# Nanobody mutations against a Neisseriaceae DNA methyltransferase

The target is the 6-O-methylguanine DNA methyltransferase, DNA binding domain protein, from Neisseriaceae.

Target sequence: MHPKNHHLAYEILSAVSEIPFGKVATYGQIARLIGRDKNARLVGSVLRHAADYGNYPCHRVVNAAGRLVPGWAAQADLLRDEGVELKDETHICLKRYQWDC

Starting nanobody sequence, numbered sequentially like the target: QVQLVESGGGMVQPGGSLRLSCAASGFTVSNYEMSWVRRAPGKGPEWVSDISDGSGLIWYADSVKGRFTISRDNAKNTLYLQMNSLKPEDTALYYCARESDYGYGDYLHWGQGTQVTVSS

Computed backbone of the complex, before any changes:
């Protein structure tokens, strides 16, 4: 097995680990931070498999509209535990909570 | 119109091999994360493998690592699953799926599936 891209997965997850407690980032924001502006979907793919690499604060990543991951019920509770208020059942307010980096 | 058509299933003995194909139309396979998912009789869907949107990342469920290989042929717009060392536990209806454009969790498009039966 020669997974040349394990470095890329760890690079993405390292960027995710830098999101401050109580803040969020978008998939596109993470992609831009690692120099891969066109690869927001890759960020999502890596986050879905993050357990293969370790324990990472994936709950702090939302889409460009502030939408939480569908089907991940625990994400909302994890964000609330950090003081992040949901705008509705599935969204947070990016203007208020997005990491300014 | 997005369509996914799986083929290549069949009946094989334990230890045998099959290659599944998923012919895609209405979109370019290499632009999306693509997946194989299987459903054994009386069970819910079990994820098998993902291939990234051209970035070279591939993931497998632990139950199939070392035995199954996901790949795609961009010229044919087709996703493949090479299945070797098949076991009775691999018996299932196999689907290919394209990930939703809006987030991760739900597949937006599924094929009708192709049956794999591993039996002595």
């Amino acid at each position: 097995m020669h997974p040349k891209n394990h470095h890329l997965a760890y690079e993405i997850l390292s960027a995710v680990s830098e999101i401050p407690f109580g803040k969020v980032a978008t998939y596109g924001q993470i992609a831009r931070l690692i120099g891969r502006d066109k690869n927001a979907r890759l960020v999502g793919s890596v986050l879905r498999h993050a357990a293969d690499y370790g324990n990472y604060p994936c709950h702090r990543v939302v889409n460009a509209a502030g939408r939480l991951v569908p089907g991940w019920a625990a994400q909302a509770d994890l964000l609330r535990d950090e003081g992040v208020e949901l705008k509705d059942e599935t969204h947070i307010c990016l203007k208020r909570y997005q990491w300014d980096c | 119109q997005v369509q996914l058509v799986e083929s290549g299933g069949g009946m094989v003995q334990p230890g045998g091999s099959l290659r599944l194909s998923c012919a895609a139309s209405g979109f370019t396979v290499s632009n999306y994360e693509m997946s194989w998912v299987r459903r054994a009789p009386g069970k819910g869907p079990e994820w098998v493998s993902d291939i990234s949107d051209g970035s070279g990342l591939i993931w497998y469920a632990d139950s199939v690592k070392g035995r199954f290989t996901i790949s795609r042929d961009n010229a044919k717009n087709t996703l493949y699953l090479q299945m070797n060392s098949l076991k009775p536990e691999d018996t299932a209806l196999y689907y290919c799926a394209r990930e939703s454009d809006y987030g991760y969790g739900d597949y937006l498009h599924w094929g009708q599936g192709t049956q794999v039966t591993v039996s002595s």

All structures and mutation effects here come from computation, and none from experiment.

## p.Glu33Leu

With p.Glu33Leu in the binder's CDR1, predicted affinity increases. The starting design has no reliable binding mode, whereas this variant docks with Leu33 grazing target Ser45 and Arg48. A compact, uncharged side chain may fit here better than a carboxylate that is costly to desolvate. The variant becomes the incumbent, the design on which further mutations are made.

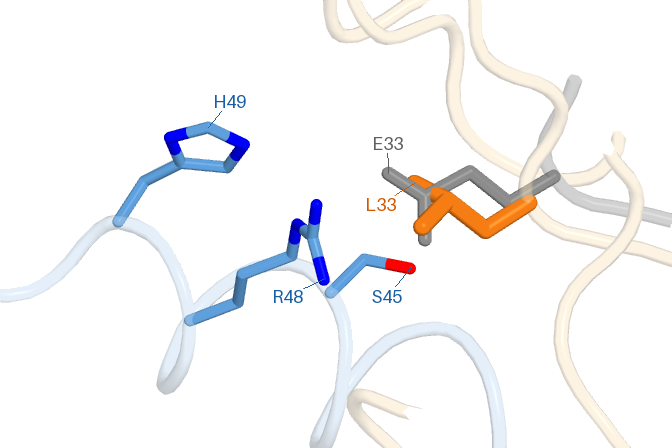
Close-up of p.Glu33Leu, with the old side chain gray, the new one orange, and target Ser45, Arg48 and His49 blue. Here and below, any dashes link polar atoms that lie close in one sampled model; the text goes by what most predictions agree on, which may be fewer bonds.

## p.Asp50Leu

In CDR2, p.Asp50Leu is predicted to be strongly deleterious. The incumbent's Asp50 forms a salt bridge with target Arg48 and rests against target His49, to which it hydrogen-bonds. Leucine can make neither polar interaction, which probably explains why the variant cannot be placed reliably.

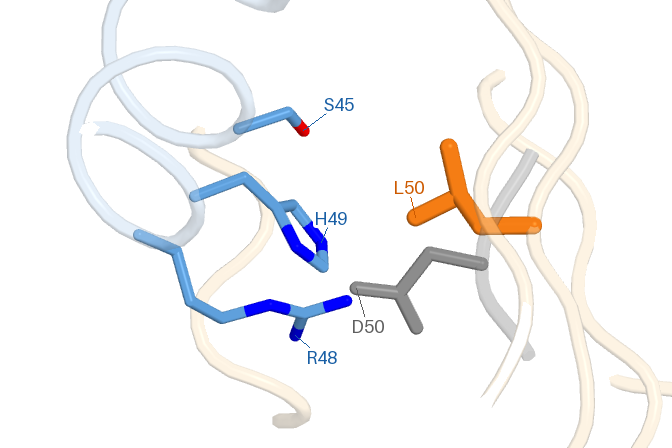
Binder p.Asp50Leu beside target Ser45, Arg48 and His49.

## p.Trp59Lys

Predicted affinity decreases sharply with p.Trp59Lys. The binder's Trp59, in CDR2, lies against target Ser45, Val46 and His49 and hydrogen-bonds to target Tyr53. With lysine the docking becomes uncertain, plausibly because a flexible, charged chain cannot cover this helical surface as an indole does.

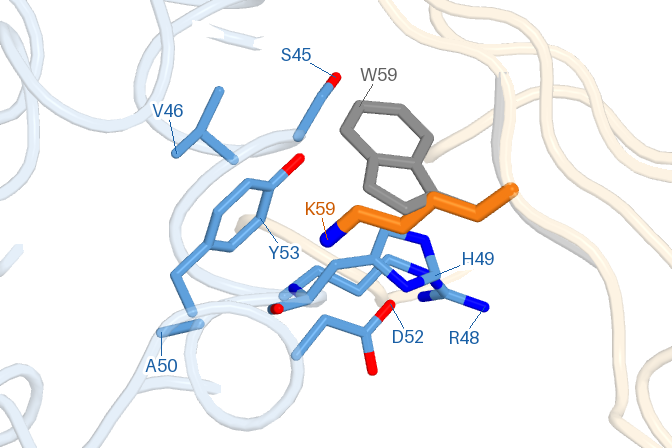
Binder p.Trp59Lys overlaid on the incumbent's pose, near target Ser45, Val46, His49 and Tyr53.

## p.Leu33Trp

The p.Leu33Trp mutation brings a large decrease in predicted affinity. Binder Leu33 only brushes target Ser45 and Arg48, yet enlarging it leaves no dependable pose. Light contact evidently need not mean room for a bulky ring.

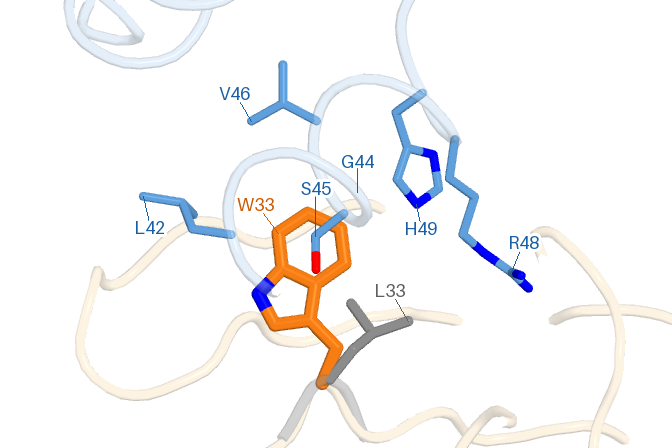
Binder p.Leu33Trp overlaid on the incumbent's pose, near target Ser45, Arg48 and His49.

## p.Leu33Lys

At the same position, p.Leu33Lys is predicted to be deleterious. Neutral leucine gives way to a positive charge near target Arg48, which loses its salt bridge to binder Asp50 and its hydrogen bond to binder Tyr107. Repulsion probably disrupts this network, and Leu33 stays.

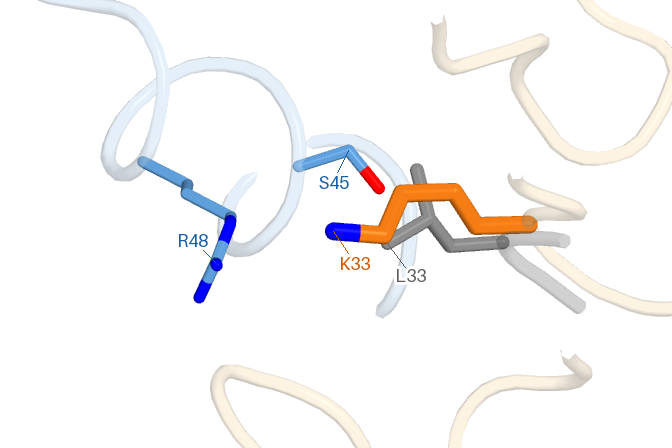
Binder p.Leu33Lys beside target Ser45 and Arg48.

## p.Asp50Tyr

With p.Asp50Tyr, predicted affinity decreases greatly. No trustworthy pose replaces the one in which binder Asp50 holds target Arg48 and His49. Tyrosine can hydrogen-bond yet fares like leucine, suggesting that the site needs negative charge, small size or both.

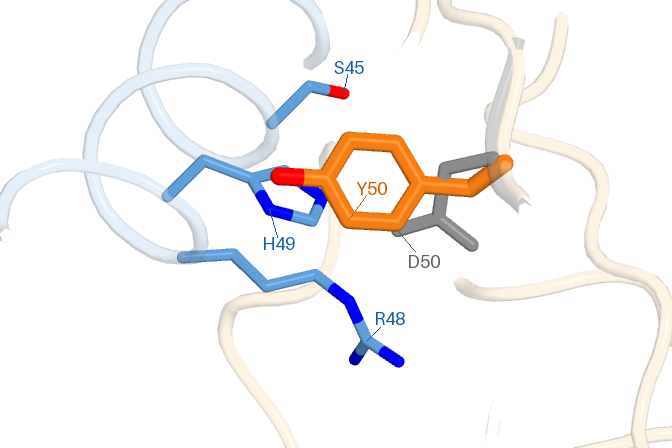
Binder p.Asp50Tyr overlaid on the incumbent's pose, near target Ser45, Arg48 and His49.

## p.Ile58Glu

The CDR2 mutation p.Ile58Glu is predicted to be neutral. Isoleucine skims target His6, while glutamate lies against target Lys4 and forms a salt bridge with it. Desolvation may cancel the gain from this ion pair. The incumbent keeps Ile58.

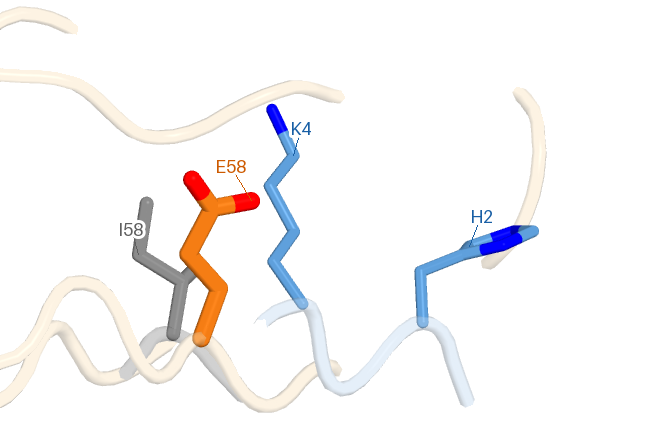
Binder p.Ile58Glu beside target His2 and Lys4.

## p.Asn31Ile + p.Asp50Tyr

Together, p.Asn31Ile + p.Asp50Tyr are predicted to be highly deleterious. The binder gives up Asn31, a CDR1 residue lightly touching target Arg41, along with the aspartate that holds target Arg48 and His49, and its placement becomes unreliable. The tyrosine has a comparable effect alone, so little can be inferred about Ile31.

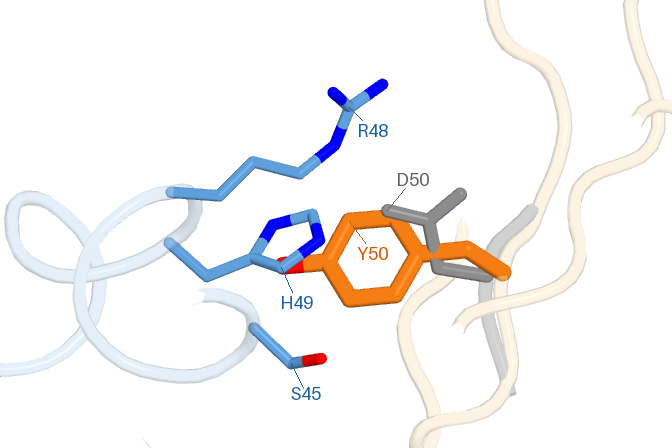
Binder p.Asp50Tyr from this pair, overlaid on the incumbent's pose near target Arg48 and His49.

## p.Trp59His

A steep decrease in predicted affinity follows p.Trp59His. The variant has no well-defined pose. Although aromatic, histidine is probably too small to cover target Ser45, Val46 and His49 while reaching target Tyr53, as tryptophan does.

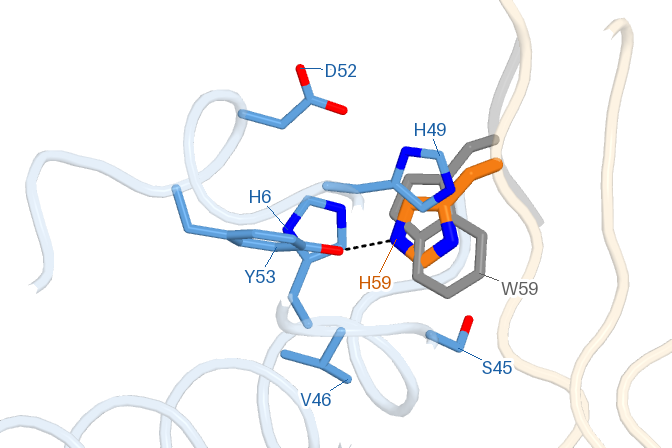
Binder p.Trp59His beside target Ser45, Val46, His49 and Tyr53.

## p.Trp59Tyr + p.Gly103His

The pair p.Trp59Tyr + p.Gly103His is predicted to be severely deleterious, and the docking is uncertain. Tyrosine may not reproduce tryptophan's fit around target His49. Binder Gly103, in CDR3, makes no consistent target contact, but replacing it could reshape the loop. The two effects cannot be separated.

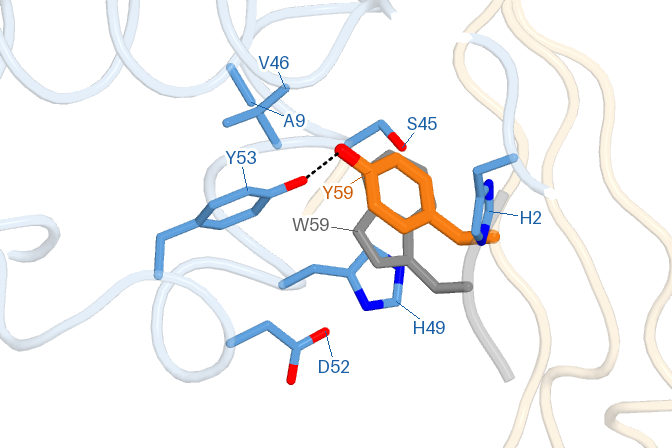
Binder p.Trp59Tyr beside target Ser45, Val46, His49 and Tyr53.

## p.Asn31Asp + p.Trp59Leu

For p.Asn31Asp + p.Trp59Leu, predicted affinity decreases markedly. Binder Asn31 sits by target Arg41, so aspartate could in principle pair with that arginine, but no credible pose emerges. Losing the indole from the target helix is the likelier cause, though neither mutation is tested alone.

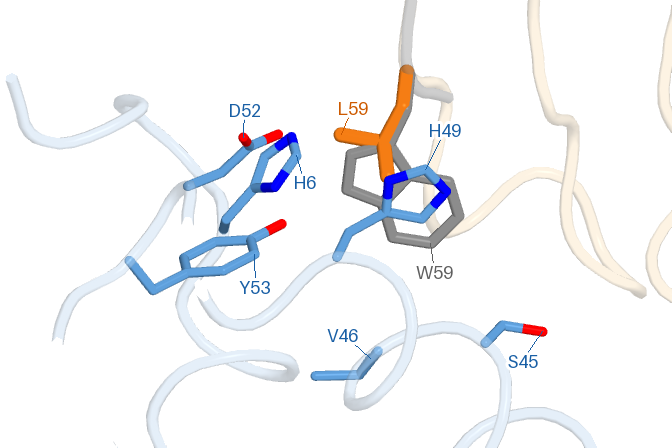
Binder p.Trp59Leu overlaid on the incumbent's pose, near target Val46, His49 and Tyr53.

## p.Leu57Arg

In CDR2, p.Leu57Arg is predicted to be strongly deleterious. The incumbent's Leu57 makes glancing contact with target His6, Ala9, Leu42 and Val46, whereas the variant finds no settled orientation. This largely nonpolar patch probably accommodates a long, charged side chain poorly.

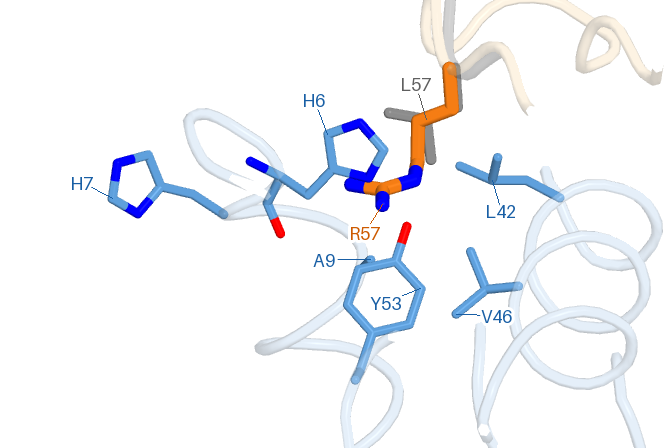
Binder p.Leu57Arg overlaid on the incumbent's pose, near target His6, Ala9, Leu42 and Val46.

## p.Asp101Asn

Predicted affinity decreases with p.Asp101Asn in CDR3. Aspartate forms a salt bridge with target Arg41, while asparagine merely grazes target Arg67. The side chains are similar in shape, so the charge is probably what matters. The incumbent keeps Asp101.

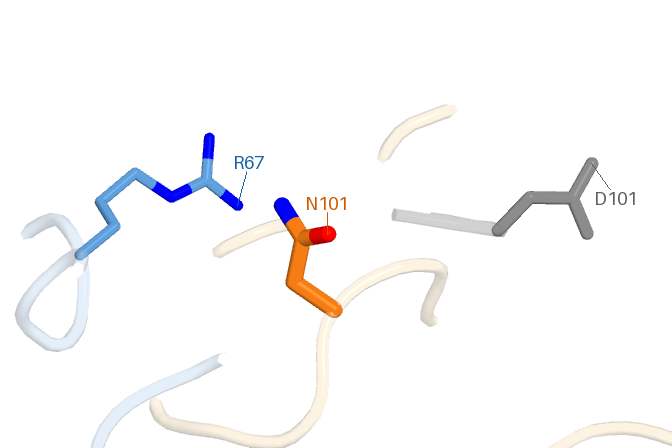
Binder p.Asp101Asn near target Arg67, with the incumbent overlaid on the variant's pose.

## p.Leu57Ser

With p.Leu57Ser, predicted affinity decreases sharply. Leucine's light contacts around target Leu42 and Val46 give way to an unresolved pose. A small polar residue fares like arginine, which suggests that binder position 57 needs hydrophobic bulk.

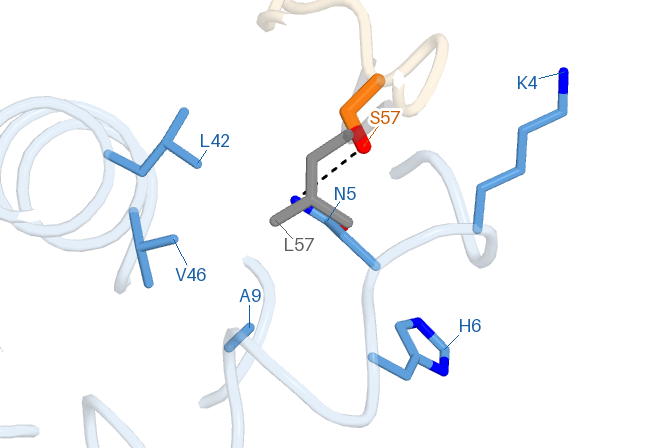
Binder p.Leu57Ser beside target His6, Ala9, Leu42 and Val46.

## p.Asp53Met + p.Trp59Ser

The CDR2 pair p.Asp53Met + p.Trp59Ser is predicted to be highly deleterious. In the incumbent, Asp53 rests on target Leu42 and Trp59 covers the adjoining target helix. The variant cannot be docked with confidence. This matches the other Trp59 replacements, leaving the contribution of Met53 unknown.

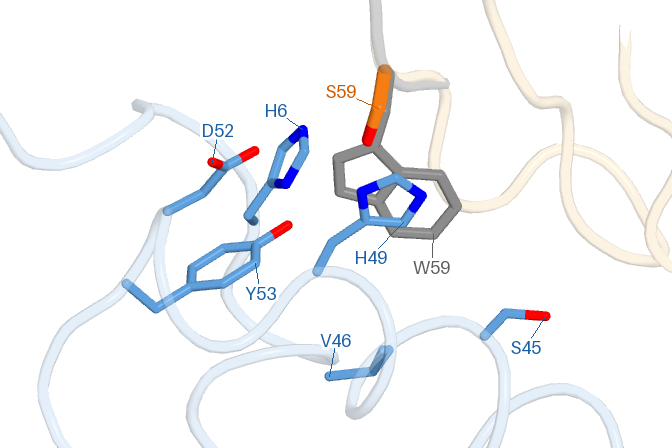
Binder p.Trp59Ser overlaid on the incumbent's pose, near target Val46, His49 and Tyr53.

## p.Leu57Ile + p.Tyr104Pro

In combination, p.Leu57Ile + p.Tyr104Pro are predicted to be neutral. Binder Ile57 stays hydrophobic and sits against target Asn5 and Leu42. In CDR3, Tyr104 skims target Tyr27, Gly44, Val69 and Pro70, and proline fits more closely against all but the last. Binder Asn31 gains a backbone hydrogen bond to target Arg41, and binder Glu99 a salt bridge to target Arg48. These gains leave the unchanged prediction unexplained, and neither mutation is kept.

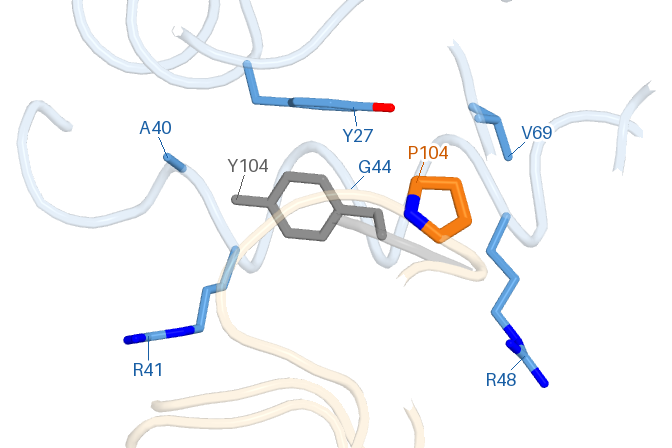
Binder p.Tyr104Pro beside target Tyr27, Gly44 and Val69.

## p.Tyr102Glu

Predicted affinity increases with p.Tyr102Glu in CDR3. Tyrosine lightly touches target Asn63 and Arg67, and glutamate retains only the arginine contact, while binder Ser100 gains a backbone hydrogen bond to target Arg41. An acid may suit this arginine-rich surface even without a salt bridge of its own. This variant becomes the incumbent.

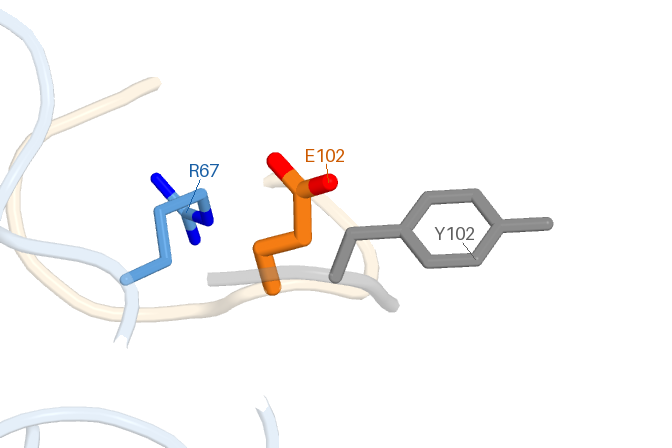
Binder p.Tyr102Glu beside target Arg67.

## p.Ser55Pro + p.Asp106Thr

The pair p.Ser55Pro + p.Asp106Thr is predicted to be beneficial. Before and after, binder residue 55 (CDR2) lies against target Leu42, and binder residue 106 (CDR3) against target Pro70. Target Arg41 changes partners: it gains a backbone hydrogen bond from binder Asn31 and contact with binder Asp53, but loses the binder's Glu99 salt bridge and Ser100 backbone hydrogen bond. Proline may stiffen CDR2, although neither mutation can be credited separately. Both are kept.

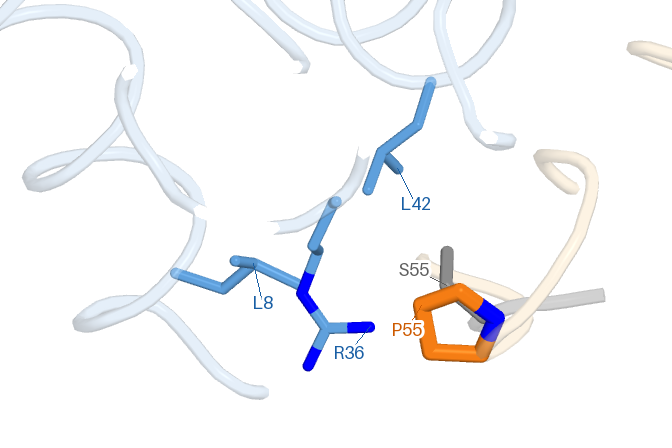
Binder p.Ser55Pro beside target Leu8, Arg36 and Leu42.

## The resulting design and the target's preferences

The best design overall carries p.Glu33Leu + p.Ser55Pro + p.Tyr102Glu + p.Asp106Thr. Its predicted affinity is far above the starting design's, and its interface is modelled with confidence.

Final sequence: QVQLVESGGGMVQPGGSLRLSCAASGFTVSNYLMSWVRRAPGKGPEWVSDISDGPGLIWYADSVKGRFTISRDNAKNTLYLQMNSLKPEDTALYYCARESDEGYGTYLHWGQGTQVTVSS

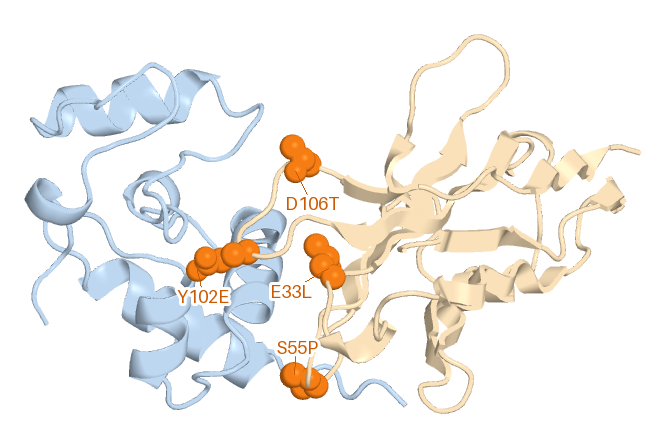
The whole final complex, with the target pale blue, the binder pale orange and the mutated side chains as orange spheres.

The predictions favor acidic binder residues facing the target's arginines. In the final design, binder Asp50 and Glu99 pair with target Arg48, which also hydrogen-bonds to binder Tyr107, and binder Asp101 pairs with target Arg41. Glutamate is also preferred to tyrosine at binder position 102, where it ends up contacting target Tyr27 and hydrogen-bonding to the backbone of target Ala64.

They also favor well-sized hydrophobic groups along the target helix from Leu42 to His49. On the binder, that means tryptophan at 59, leucine at 33, and leucine or perhaps isoleucine at 57. Binder Pro55 and Thr106 are supported only as a pair.

The changes to avoid in the binder, on these predictions, are replacing Trp59 or Asp50, neutralizing Asp101, putting a large ring or positive charge at 33, and making 57 polar or charged.